A helix that displays small alanines between charged side chains poses a double problem for a binder, which must cover a low, nonpolar surface while also accommodating the charges at its edges. Such a helix, together with neighboring loops, formed the site on the KfrA N-terminal DNA-binding domain-containing protein from an unclassified Sphingomonas. The binder was a nanobody. All structures and outcomes described here came from a predictive model rather than from measurement, and real binding may differ.

Target sequence: MSDTGNGRSTVERALSIARTGTARSIADIRTQLRNEGYDSVEPETAGQSIKVQLKKLIAARLAESGTP

Starting nanobody: QVQLVESGGGLVQAGGSLRLSCAASGFTSEIELMAWYRQAPGKEREWVAAIFTGDGSTRYADSVKGRFTISRDNAKNTVYLQMNSLKPEDTAVYYCNVLSFDPRRGIEGYWGQGTQVTVSA

Modelled complex:
């Protein structure tokens, strides 16, 4: 219940970084989130569902941009 | 250790069909995506189609939608490209690409050596 409120902006930013940035790993995404000042980065990005989404977004970006 | 072996290329008349295969072996990391690219003479390599191993979803370049179908055999780590209604513009070397996910290094890409597809007018 409370985790959706605390992690919502962190999760949304993680998805945005995966979709549009240069990250090649979840570790890259977490590093960027910490550099941007987000709190609770690891707990908010540790769940199976969010990791699956992040990996898929990274892979799609790399494949379609021609830089896999 | 990692091997990608493409097959199924050849010469075909316009309007014809070919089926490409790519057998992937030797991966120790989770395969995330399998894809086909192509490179025509004098052009940059371009993405053609991809399939995600997790949910089986597929994506296609606009130039091949409705004509090409990507699919995979989960048990064999083999990806296929069914190419129908082939045009001379589809002439290229076709490359299999696999993206695996390493927990430390992230996404890593692997390429086959390519298979020639030639479509005659």
């Amino acid at each position: 219940m409370s985790d959706t409120g605390n992690g919502r902006s962190t999760v949304e930013r993680a998805l945005s970084i995966a979709r549009t940035g240069t990250a090649r790993s979840i570790a890259d995404i977490r590093t960027q989130l910490r550099n941007e000042g987000y709190d609770s980065v690891e707990p908010e990005t540790a769940g199976q569902s969010i990791k699956v989404q992040l990996k898929k977004l990274i892979a799609a970006r790399l494949a379609e941009s021609g830089t896999p | 250790q990692v091997q990608l072996v493409e097959s199924g290329g050849g010469l075909v008349q316009a309007g014809g069909s070919l089926r490409l295969s790519c057998a992937a072996s030797g991966f120790t990391s989770e395969i995330e995506l399998m894809a086909w690219y192509r490179q025509a003479p004098g052009k940059e390599r371009e993405w053609v189609a991809a399939i995600f191993t997790g949910d089986g979803s597929t994506r296609y370049a606009d130039s091949v939608k409705g004509r090409f179908t990507i699919s995979r055999d989960n048990a064999k780590n083999t990806v296929y490209l069914q190419m129908n209604s082939l045009k001379p513009e589809d002439t290229a070397v076709y490359y299999c690409n696999v993206l695996s996910f390493d927990p430390r290094r992230g996404i890593e890409g692997y390429w086959g050596q390519g298979t020639q597809v030639t479509v005659s007018a």

Residues are numbered sequentially along each chain, not by an antibody scheme. The target's helix presented Lys55, Lys56 and Glu64 among the nonpolar Ile58, Ala59, Ala60, Leu62 and Ala63, while Arg24, Ser25 and Pro68 lay in loops. Each candidate carried one replacement in the nanobody and was compared with the working design, the best so far, which at first was the starting sequence.

The first candidate carried F52Y in CDR2, where Phe52 rested against the target's Lys56 and Ala60. Predicted binding was reduced. Tyrosine touched the same residues, although the nanobody's Phe101 lost contact with the target's Ser25. The added hydroxyl found no evident hydrogen-bond partner and may have been costly to hold against a nonpolar patch.

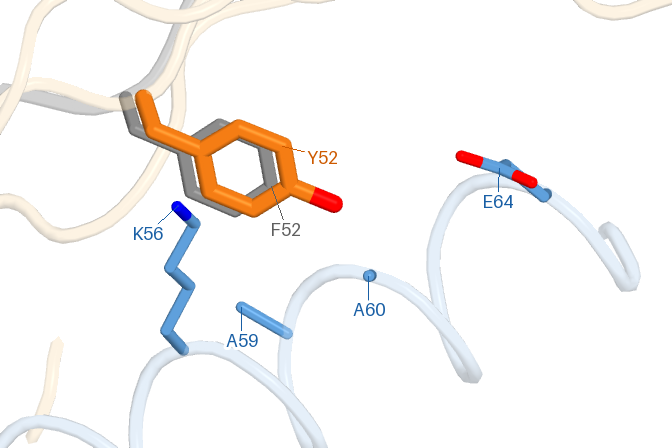
F52Y near the target's Lys56, Ala59, Ala60 and Glu64, with the old side chain in gray, the new one in orange and target residues in blue. Only one of the repeated predictions is pictured each time, with dashes for its possible hydrogen bonds; some don't hold up in repeat predictions, and the text doesn't count them.

S57R, also in CDR2, replaced a serine that was hydrogen-bonded to the target's Lys56. This was computed to be strongly unfavorable, and the model could not place the nanobody with confidence. A long, positively charged side chain was probably a poor neighbor for a lysine that had been served by a small hydroxyl.

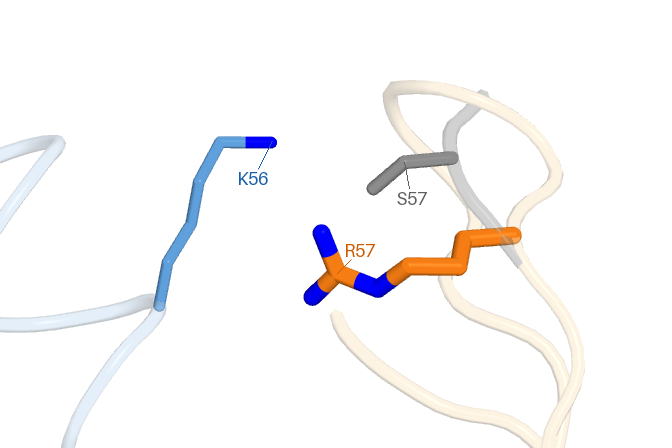
S57R beside the target's Lys56.

In CDR1, Leu33 lay over the target's Ala59 and Ala63, and the next candidate carried L33F. Predicted binding fell sharply, with no reliable arrangement of the complex. Alanines let a partner come very close to the helix backbone, so there may have been no room for a rigid ring where leucine had fitted.

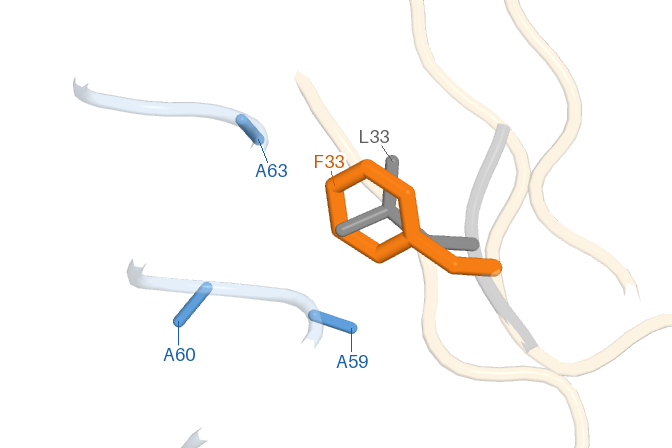
L33F with the target's Ala59, Ala60 and Ala63.

F52L put a branched aliphatic side chain in place of the ring that covered the target's Lys56 and Ala60. Predicted binding was greatly reduced, and the binding geometry became uncertain. Leucine is nonpolar too, which suggested that the broad, flat shape of phenylalanine mattered as well as its hydrophobicity.

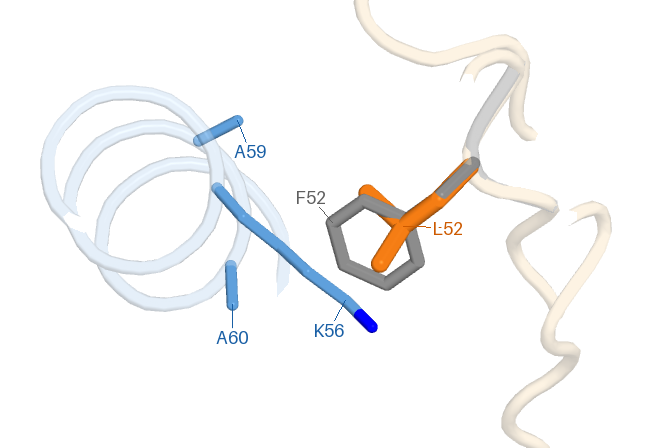
F52L, overlaid on the working design's pose, near the target's Lys56, Ala59 and Ala60.

Phe101 in CDR3 touched the target's Ser25, Ile26 and Lys55 before the replacement F101R. The change was computed to be highly unfavorable, and no dependable pose emerged. Arginine would have brought a positive charge close to Lys55, making repulsion a plausible cause.

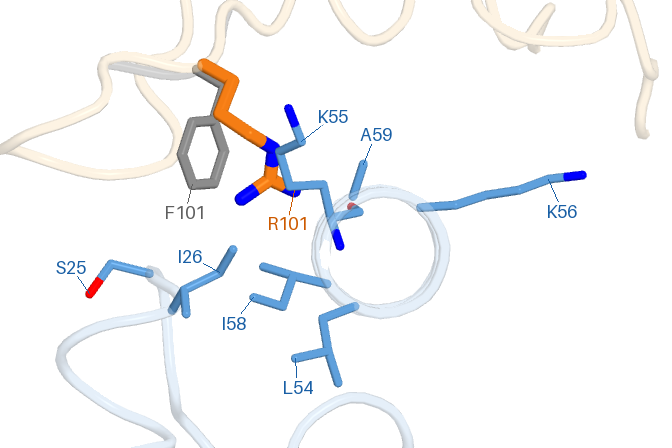
F101R, overlaid on the working design's pose, among target residues including Ser25, Ile26 and Lys55.

E32R reversed the charge of a CDR1 glutamate that lay against the target's Lys55. A large reduction in predicted binding followed, and the model did not settle on a complex. Even without a salt bridge in the starting structure, the glutamate probably helped offset the lysine's charge, whereas arginine would have added to it.

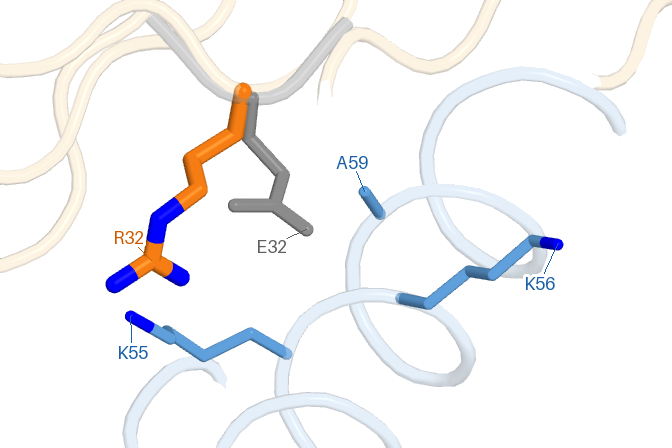
E32R, overlaid on the working design's pose, near the target's Lys55, Lys56 and Ala59.

Asp55 in the nanobody's CDR2 formed a salt bridge with the target's Lys56, and D55E lengthened it by one methylene group. The replacement was computed to be unfavorable. Glutamate only grazed the lysine, and the contact between the nanobody's Phe101 and the target's Ser25 was also lost. Keeping the charge was apparently not enough, because a salt bridge also depends on where the carboxylate sits.

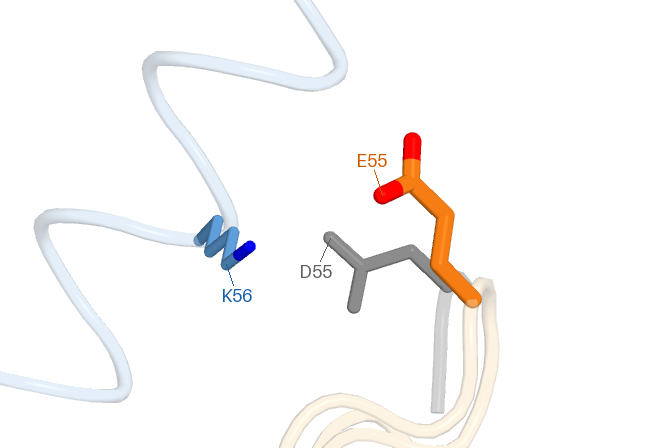
D55E beside the target's Lys56.

With S57L, the serine that hydrogen-bonded to the target's Lys56 became a leucine. This candidate showed reduced predicted binding. Leucine made only marginal contact with the lysine, and Phe101 again parted from the target's Ser25. Neither leucine nor arginine offers a side-chain acceptor for the lysine's ammonium group, which could explain both losses, with arginine's charge accounting for the larger one.

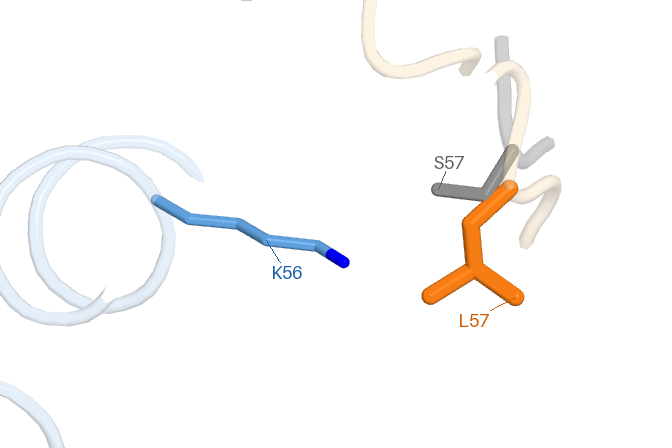
S57L beside the target's Lys56.

I107L altered a CDR3 residue with two roles: its backbone hydrogen-bonded to the target's Arg24, and its side chain sat against Ile58, Ala59 and Leu62. Predicted binding was improved, and this candidate became the working design. Leucine kept all of those interactions. Elsewhere, the framework's Trp47 gained contact with the target's Ala63, while Phe101 lost Ser25 and Ile26. Moving the side chain's branch point away from the backbone may have let the nanobody seat better on the helix. The gain also cast doubt on the lost Ser25 contact as the cause of earlier reductions.

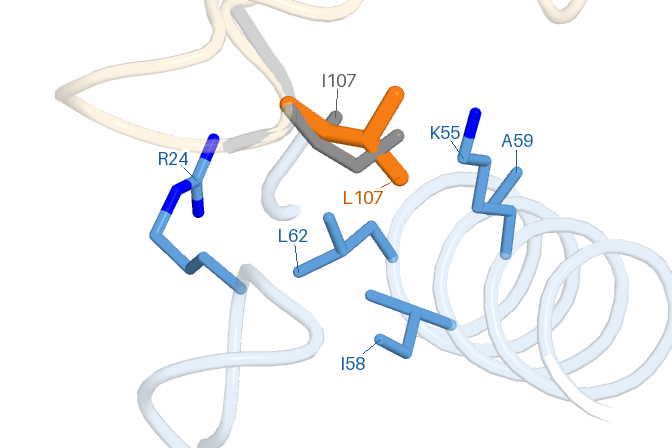
I107L with the target's Arg24, Lys55, Ile58, Ala59 and Leu62.

On the Leu107 background, R105Y replaced a CDR3 arginine that only brushed the target's Arg24. Predicted binding was essentially unchanged, and the replacement was not kept. Tyrosine made a similarly faint contact, now with Ser25. The position seemed too peripheral for either charge or aromatic character to count for much.

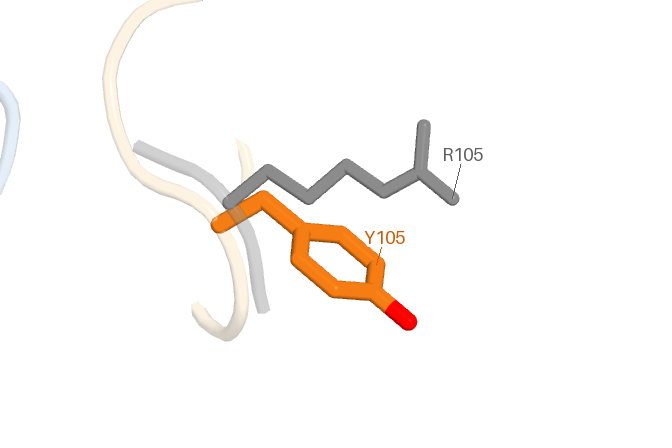
R105Y, with no target residue near enough to be drawn.

F52Y was then tried in the design containing Leu107, where Phe52 still lay against the target's Lys56 and Ala60. It was again computed to be unfavorable. Tyrosine preserved those contacts, and no others were lost, so the contacts alone did not explain the result. Seeing it on both backgrounds pointed to the hydroxyl itself as the liability.

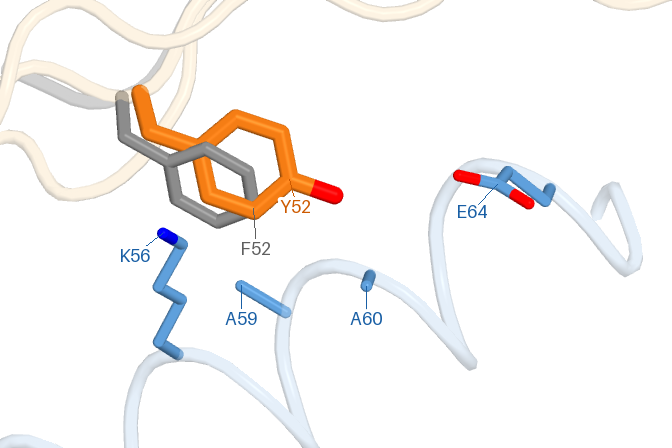
F52Y in the Leu107 design, near the target's Lys56, Ala59, Ala60 and Glu64.

D55Y exchanged the aspartate that paired with the target's Lys56 for a tyrosine. Predicted binding was severely reduced, leaving the nanobody's placement in doubt. Glutamate had at least retained the negative charge, whereas tyrosine removed it and added bulk, which probably made this the greater loss.

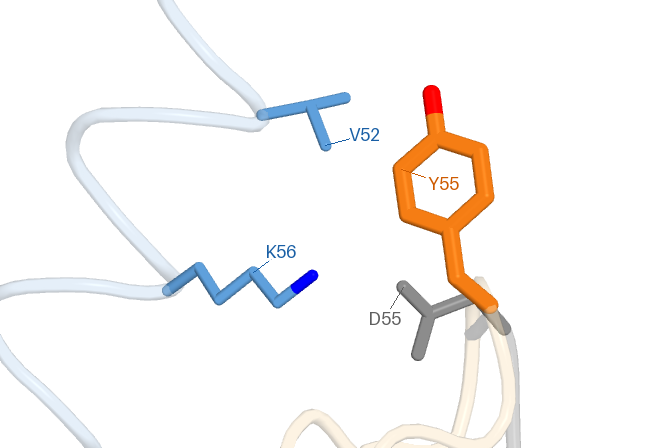
D55Y near the target's Val52 and Lys56.

In the working design, Phe101 now rested only on the target's Lys55, and the next candidate carried F101Q. Predicted binding stayed about the same, so phenylalanine was retained. Glutamine scarcely reached the lysine, implying that the ring contributed little here. This supported charge as the trouble with the earlier arginine, although that replacement had been made before Leu107 was introduced.

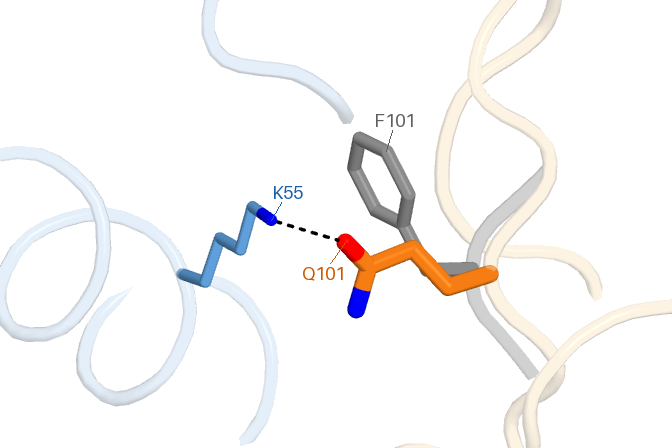
F101Q beside the target's Lys55.

R59S shortened the CDR2 arginine that formed a salt bridge with the target's Glu64. The model computed this to be very unfavorable and gave no trustworthy structure for the complex. Serine has neither the reach nor the charge to engage that glutamate, so an anchor at this end of the helix was probably lost.

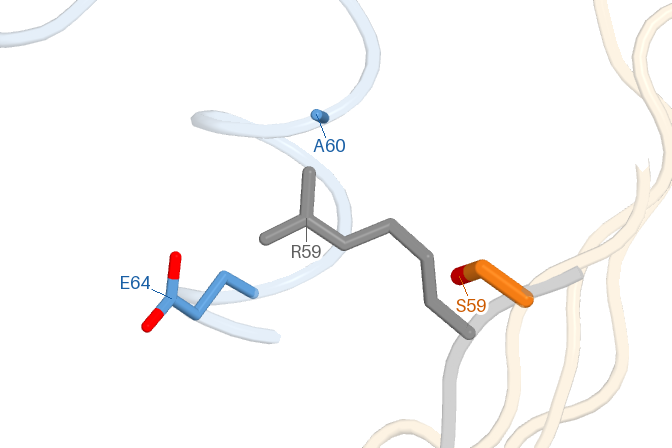
R59S near the target's Ala60 and Glu64.

Leu99 in CDR3 lay against the target's Ala59 and Pro68, and L99V trimmed it by one carbon. Predicted binding dropped steeply, and the pose could no longer be assigned with confidence. The shorter valine may have been unable to span both residues, leaving a gap in the nonpolar center of the interface.

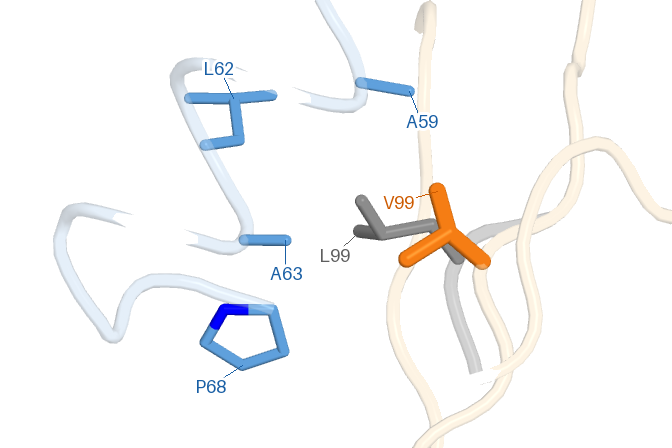
L99V with the target's Ala59, Leu62, Ala63 and Pro68.

L107D placed an aspartate where leucine contacted the target's Ile58, Ala59 and Leu62 and bonded through its backbone to Arg24. Predicted binding was greatly reduced, with no convincing docked structure. Although the target's Arg24 and Lys55 were nearby, the side chain faced a nonpolar patch, where a carboxylate would probably have given up its surrounding water for little return.

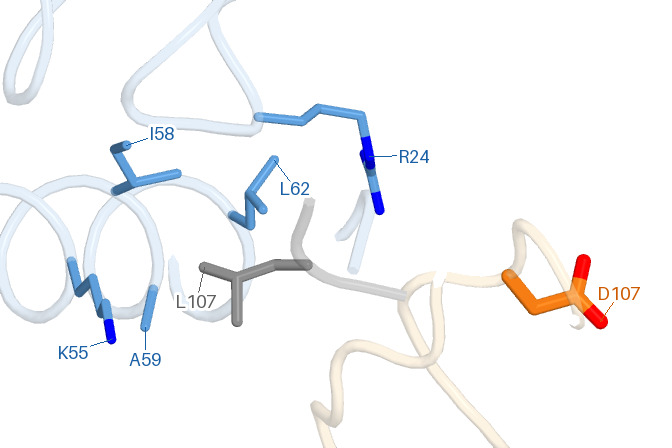
L107D, overlaid on the working design's pose, with the target's Arg24, Lys55, Ile58, Ala59 and Leu62.

L107F placed a phenylalanine at the same position, over the target's Ile58, Ala59 and Leu62 and beside Arg24. Predicted binding was greatly improved, and this candidate became the working design. The ring kept leucine's contacts and also reached the target's Lys55, while the backbone hydrogen bonds to Arg24 remained. The nanobody's Leu99 additionally met the target's Leu62. The larger nonpolar surface probably filled this patch more completely than either isoleucine or leucine had.

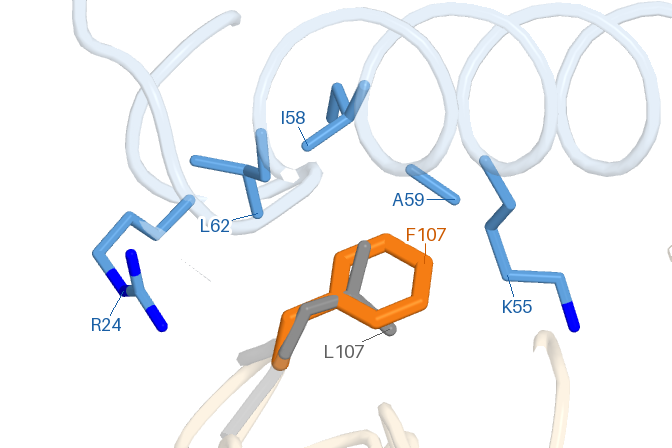
L107F with the target's Arg24, Lys55, Ile58, Ala59 and Leu62.

That candidate was the best overall. It differed from the start only by I107F, reached by way of leucine, and it had a confidently modelled interface and much better predicted binding.

Final nanobody: QVQLVESGGGLVQAGGSLRLSCAASGFTSEIELMAWYRQAPGKEREWVAAIFTGDGSTRYADSVKGRFTISRDNAKNTVYLQMNSLKPEDTAVYYCNVLSFDPRRGFEGYWGQGTQVTVSA

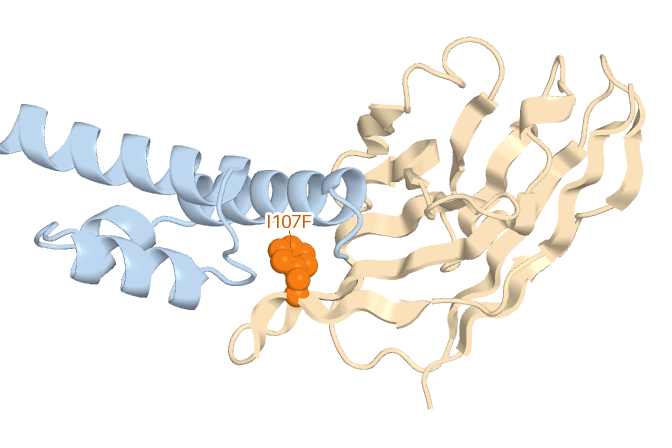
The final complex, with the target in pale blue, the nanobody in pale orange and the side chain that differs from the start as orange spheres.

The predictions favored a closely fitted nonpolar center, with a different shape at each nanobody position. Phe107 best covered the target's Ile58, Ala59 and Leu62 while its backbone held Arg24. Leucine was preferred to phenylalanine at position 33 and to valine at position 99, and position 52 favored phenylalanine over both tyrosine and leucine. The framework's Tyr37, Trp47 and Trp111, with Asn97 of CDR3, completed the interface around the target's Ala63, Glu64 and Pro68, but were not varied.

Around that center, the predictions favored polar partners of the right charge and length: Asp55 and Ser57 for the target's Lys56, Arg59 for its Glu64, and Glu32 for its Lys55, a pair that formed a salt bridge in the final model. Position 105 tolerated tyrosine and position 101 tolerated glutamine, neither with a gain. The changes to avoid, on this computed evidence, were positive charges beside the target's lysines, a carboxylate on the nonpolar patch, the loss or lengthening of a salt-bridge partner, and altered side-chain shapes at the snug positions over the helix's alanines.